The target, a conjugal transfer protein from Enterobacterales, has this sequence: MKKYLSVTLMALSISIYSIPTKAADPCQPVLCMWGLVATGSVQDGCSGSVNNYFSQISFKHGKFSASRTEKKRRGWLTNNCPSASPAYVDKIQNKFGRLRFF

The starting design, an 80-residue minibinder, has this one: MSLEEQFQFAYRRNRKYLRRRFYYFLSEGIREPKELKRELLKEVALIGEDLLVIFGDEKIQRRFVREFEKVVDEFVGEVQ

The predicted pose of the binder on its target:
């Protein structure tokens, strides 16, 4: 086994690691949070996105900050889905963006 | 997602947050068990109201409050 074969194995390993998002639509977070707004329920396949959205929490001196959390959650939605309609993002954030928590 | 799965997501996240609030109160010098419990139960009540906004289900809110009263007692019991 030569050094070049070791590099090949490392490259193959990197390829395996490099396919984590094929199944995840980058706009899935917005779609899932909109589904929650519209139906009041977390839709099938959305638990991860909903969990990640509400996990965007900001604190100030150990205390929950509603305004910083809203900005963090809004940024997370728009960073994942830059093409999202501002109207949908606004509706999500108006209902959920400032909630102390999920 | 099932109602039980929704509750478990809320439980795990809120337990983490409440633990952070507990350590914050300790760092501010609030160490009396009665006072700690009072402050933590205020947080539980506020979170319960937010759960109503998310789930629209008073049964989930009531279950959350019951479970987290136990969590508050657990955390407060850690103070010697």

The site is made largely of target loops, notably F59 to F64 and the C-terminal stretch of L99, R100, F101 and F102, with helical residues such as S47, N51 and K95 alongside. The binder meets it mainly with its first two helices. All structures and outcomes here are computed predictions, not measurements. Each design is compared with the incumbent, the best one so far.

What happens when R13→N shortens a side chain on the binder's first helix? The design outperforms the start in silico, and N13 is carried forward. Arginine lies against target N51, F101 and F102, while asparagine touches only F102. Binder F9 gains target V42 and V50, and binder D50 gains a hydrogen bond to the target F101 backbone, so the smaller residue may let its neighbors settle.

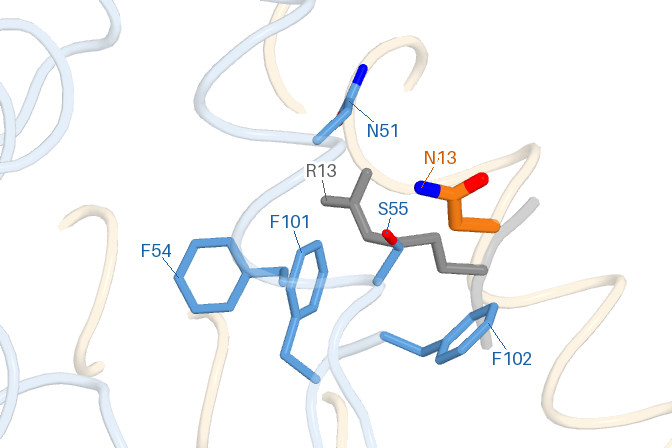
Binder R13→N, old side chain gray and new one orange, with target N51, F101 and F102 in blue. Here and below, any dashes link polar atoms that lie close in one sampled model; the text goes by what most predictions agree on, which may be fewer bonds.

How does D50→P fare on the binder's second helix? It underperforms by a wide margin in silico. Aspartate hydrogen-bonds to the backbone of target R100 and F101, but with proline no reliable binding arrangement is predicted. Proline cannot make those side-chain bonds and may also distort the helix.

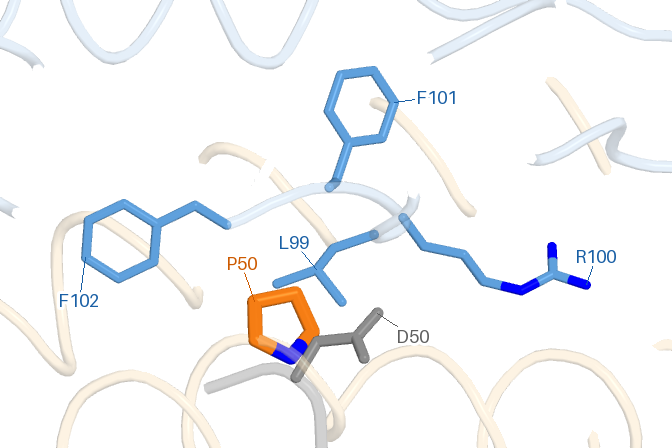
Binder D50→P beside target L99, R100, F101 and F102.

What does A10→G do to the binder's first helix? In silico, this design underperforms the incumbent. The alanine methyl rests on target F101, whereas glycine only grazes target F102. Binder N13 gains a hydrogen bond to target N51, but that apparently cannot offset the lost packing or glycine's lower helix propensity.

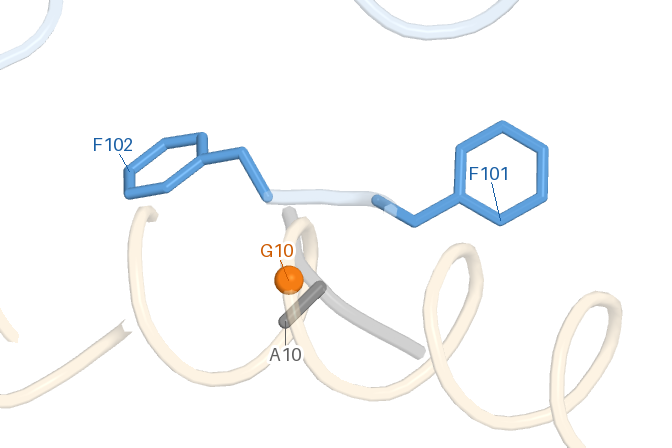
Binder A10→G near target F101 and F102.

And if the binder's change is D50→T? The design underperforms in silico. Threonine touches target L99 and F101 but makes neither of aspartate's hydrogen bonds to the target backbone. Its branched, neutral side chain seems a poorer match for this loop.

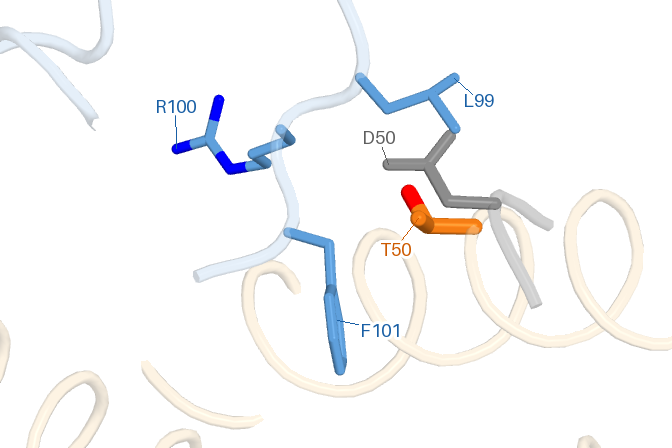
Binder D50→T with target L99, R100 and F101.

What comes of R21→K, exchanging positive residues on the binder's first helix? It underperforms heavily in silico. Arginine leans on target F59 and hydrogen-bonds to the target G62 backbone, while the lysine design cannot be placed with confidence. Charge alone appears insufficient here.

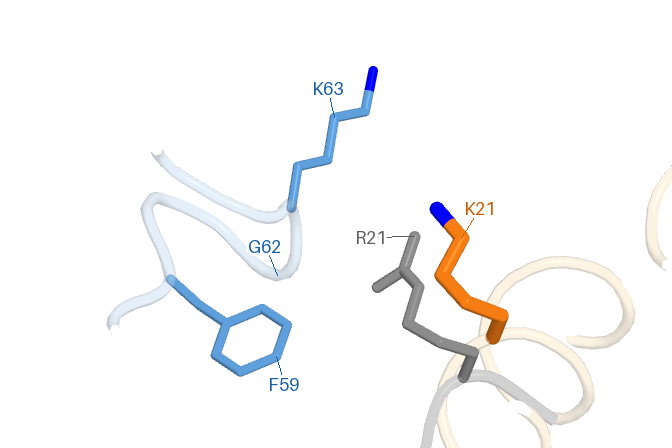
Binder R21→K next to target F59, G62 and K63.

How does the binder's second helix respond to V53→F? The result underperforms the incumbent greatly in silico. Valine sits against target K95 and L99, and phenylalanine yields no dependable model of the complex. The ring may be too bulky, though there are no contacts to confirm it.

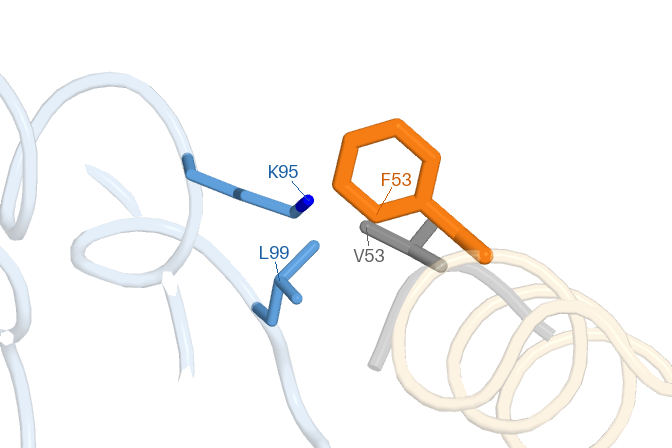
Binder V53→F alongside target K95 and L99.

What about a short hydrophobic residue, with R21→V in the binder? In silico it underperforms by far, and the binding arrangement is uncertain. Valine has no side-chain donor for the target G62 backbone and probably lacks the reach to meet target F59.

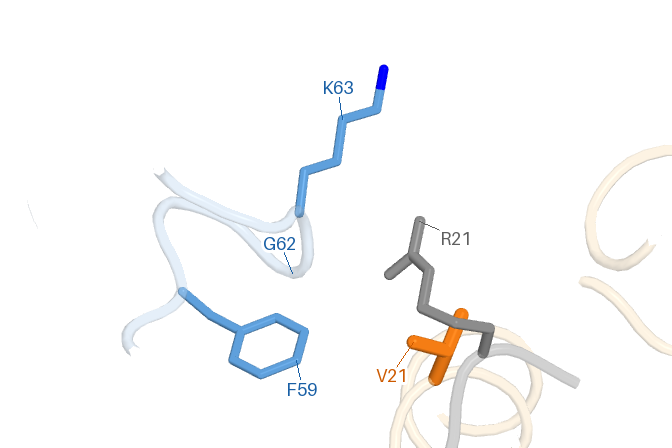
Binder R21→V with target F59, G62 and K63.

Where does L51→A, on the binder's second helix, lead? It outperforms the incumbent by a wide margin in silico, so A51 is kept along with N13. Leucine contacts target F101, while alanine has no stable partner on the target. Elsewhere, binder M1 forms a backbone-to-backbone hydrogen bond with target V42, and binder Q6 bonds to the target G40 backbone and touches target S41. Removing bulk plausibly lets the binder seat its N-terminal end against that loop.

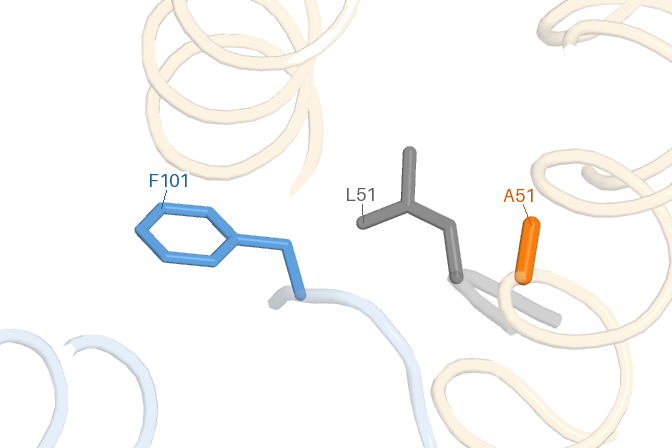
Binder L51→A beside target F101.

What follows from Q6→L on the binder's first helix? The design underperforms sharply in silico. Glutamine hydrogen-bonds to the backbone of target G40 and V42. Leucine meets target F101 instead, the binder shifts, and binder F9 loses target S47 and V50. The amide probably helps hold the helix in position.

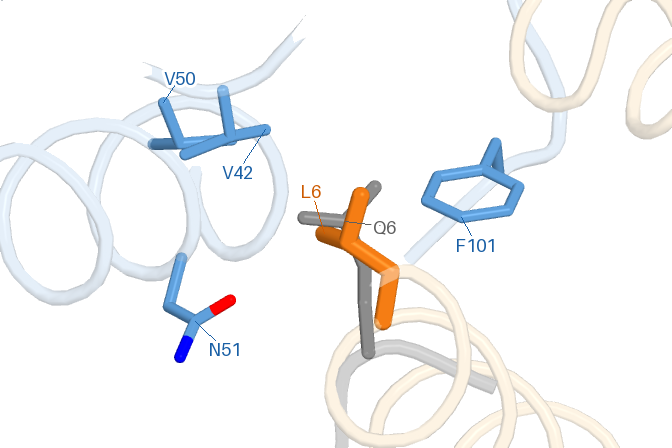
Binder Q6→L, with the old binder laid onto the new pose, near target V42, V50, N51 and F101.

How does M1→R play out at the binder's N terminus? It underperforms substantially in silico. Methionine touches target V42 and pairs with its backbone, but arginine merely brushes target V42, D44 and S47. Binder Q6 also loses its bond to target G40, suggesting that these two binder residues engage the loop together.

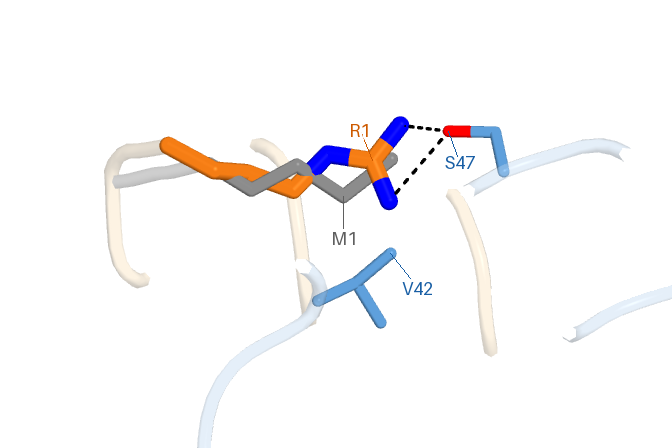
Binder M1→R near target V42 and S47.

What is the effect of a large ring, with A10→W in the binder? The incumbent outperforms this design in silico. Alanine now touches target F102, whereas tryptophan reaches target L36, V42, V50, F54 and F101. However, the bonds from binder M1 to target V42 and from binder Q6 to target G40 disappear. The added packing seems to come at their expense.

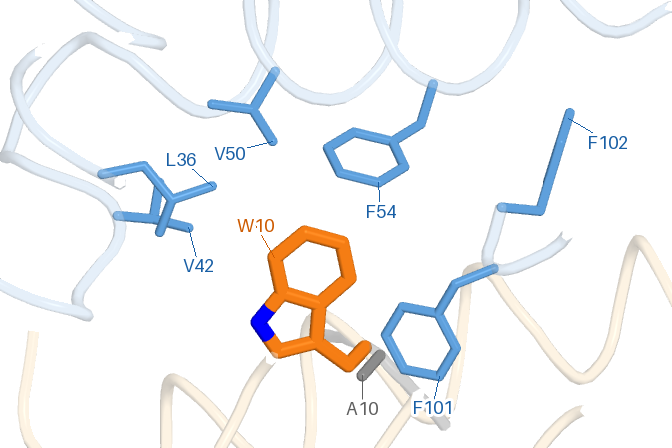
Binder A10→W among target L36, V42, V50, F54, F101 and F102.

How does a neutral amide compare when the binder takes D50→Q? In silico, it underperforms by a large amount. Glutamine hydrogen-bonds to the backbone of target R100 and F101 but lacks the salt bridge that the incumbent's aspartate makes with target R100. Hydrogen bonding alone therefore seems insufficient, and aspartate's charge and short reach probably both matter.

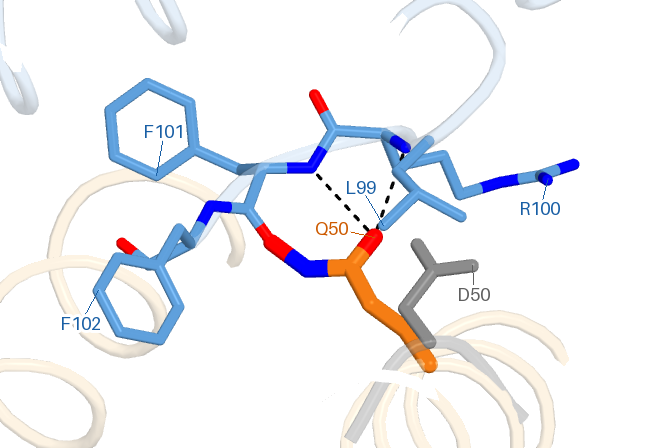
Binder D50→Q with target L99, R100, F101 and F102.

What if the binder's N terminus takes M1→W? This design greatly underperforms in silico. Tryptophan keeps methionine's packing and backbone pairing with target V42, and adds a hydrogen bond to target S41 and contact with target S47. The contacts do not explain the result.

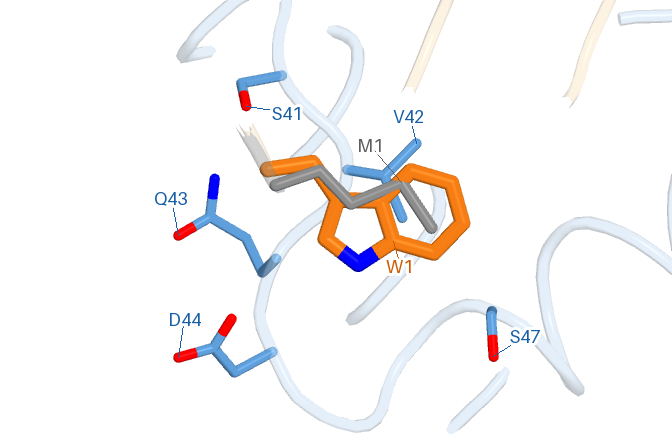
Binder M1→W beside target S41, V42, D44 and S47.

How does R21→K behave now that the binder carries A51? Again it underperforms heavily in silico. This time lysine keeps the hydrogen bond to the target G62 backbone, but it misses target F59. Arginine's flat guanidinium group may be what allows bonding and aromatic packing at once.

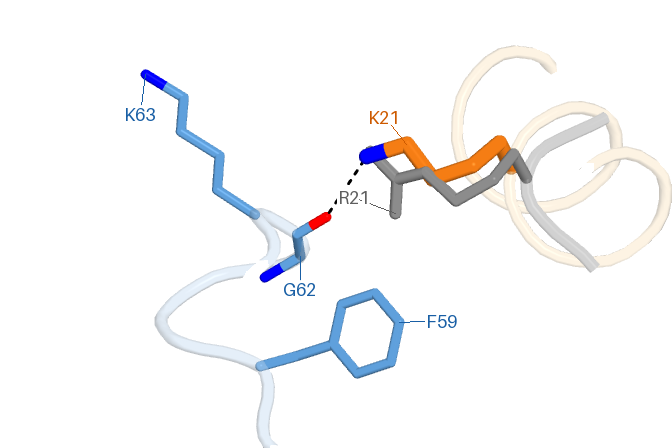
Binder R21→K in the A51 design, with target F59, G62 and K63.

And R21→L at the same binder position? The incumbent far outperforms it in silico. Leucine only skims target G62 and K63, giving up both the hydrogen bond and target F59. Binder M1 and Q6 also lose bonds to target V42 and G40, so the disturbance appears to extend along the helix.

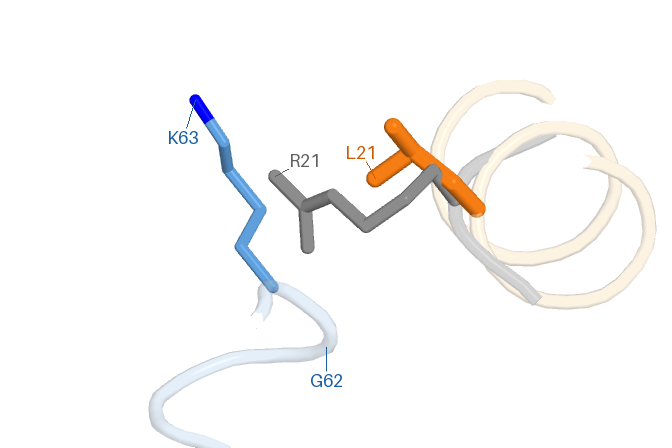
Binder R21→L, with the old binder laid onto the new pose, near target G62 and K63.

What does N14→G bring to the binder's first helix? The design outperforms the incumbent in silico, and G14 is kept. Asparagine hydrogen-bonds to the target F102 backbone, while glycine scarcely reaches target F101. Binder N13 now touches target F102, binder I47 meets target F101, and the binder M1 backbone bonds to target S41. The freed space may accommodate the target's tail well enough to outweigh the lost bond.

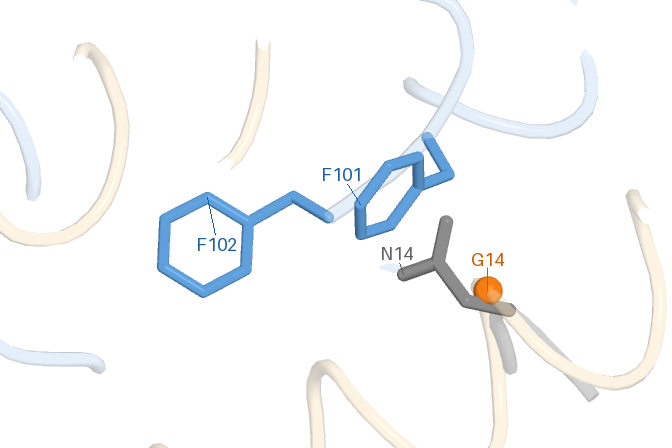
Binder N14→G near target F101 and F102.

The best design overall combines R13→N, L51→A and N14→G, and it far outperforms the start in silico, with a confidently predicted interface. Its sequence is: MSLEEQFQFAYRNGRKYLRRRFYYFLSEGIREPKELKRELLKEVALIGEDALVIFGDEKIQRRFVREFEKVVDEFVGEVQ

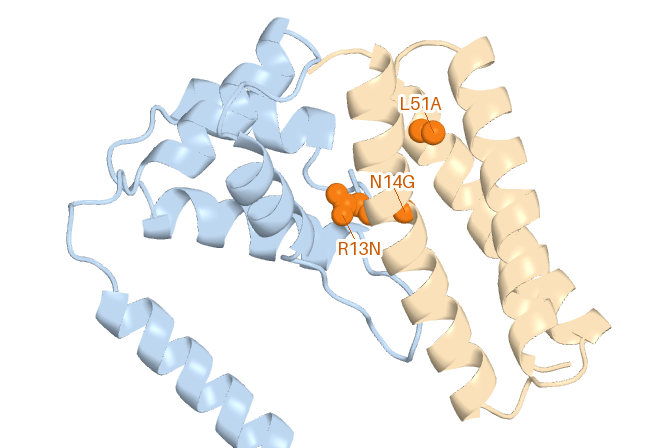
The whole final complex, target pale blue and binder pale orange, with the changes R13→N, N14→G and L51→A as orange spheres.

The predictions favor a binder that holds the target's loops through specific polar contacts. Aspartate at binder position 50 engages both the backbone and the charge of target R100. Arginine at binder position 21 spans target F59 and G62, and binder Q6 and M1 hydrogen-bond to the target loop from G40 to V42.

Around these anchors, binder F9 and Y17 supply aromatic packing, and binder I47, I54 and F64 gather at target F101, though none of these is varied. Near target F101 and F102 the predictions favor leaving room, with asparagine at binder position 13, glycine at 14 and alanine at 51. Binder position 10 does better with alanine than with glycine or tryptophan, and position 53 with valine than with phenylalanine.

They disfavor proline or neutral polar substitutes for binder D50, lysine or aliphatic residues for R21, leucine for Q6, and arginine or tryptophan for M1. On this surface, a side chain that touches more of the target does not necessarily improve predicted binding.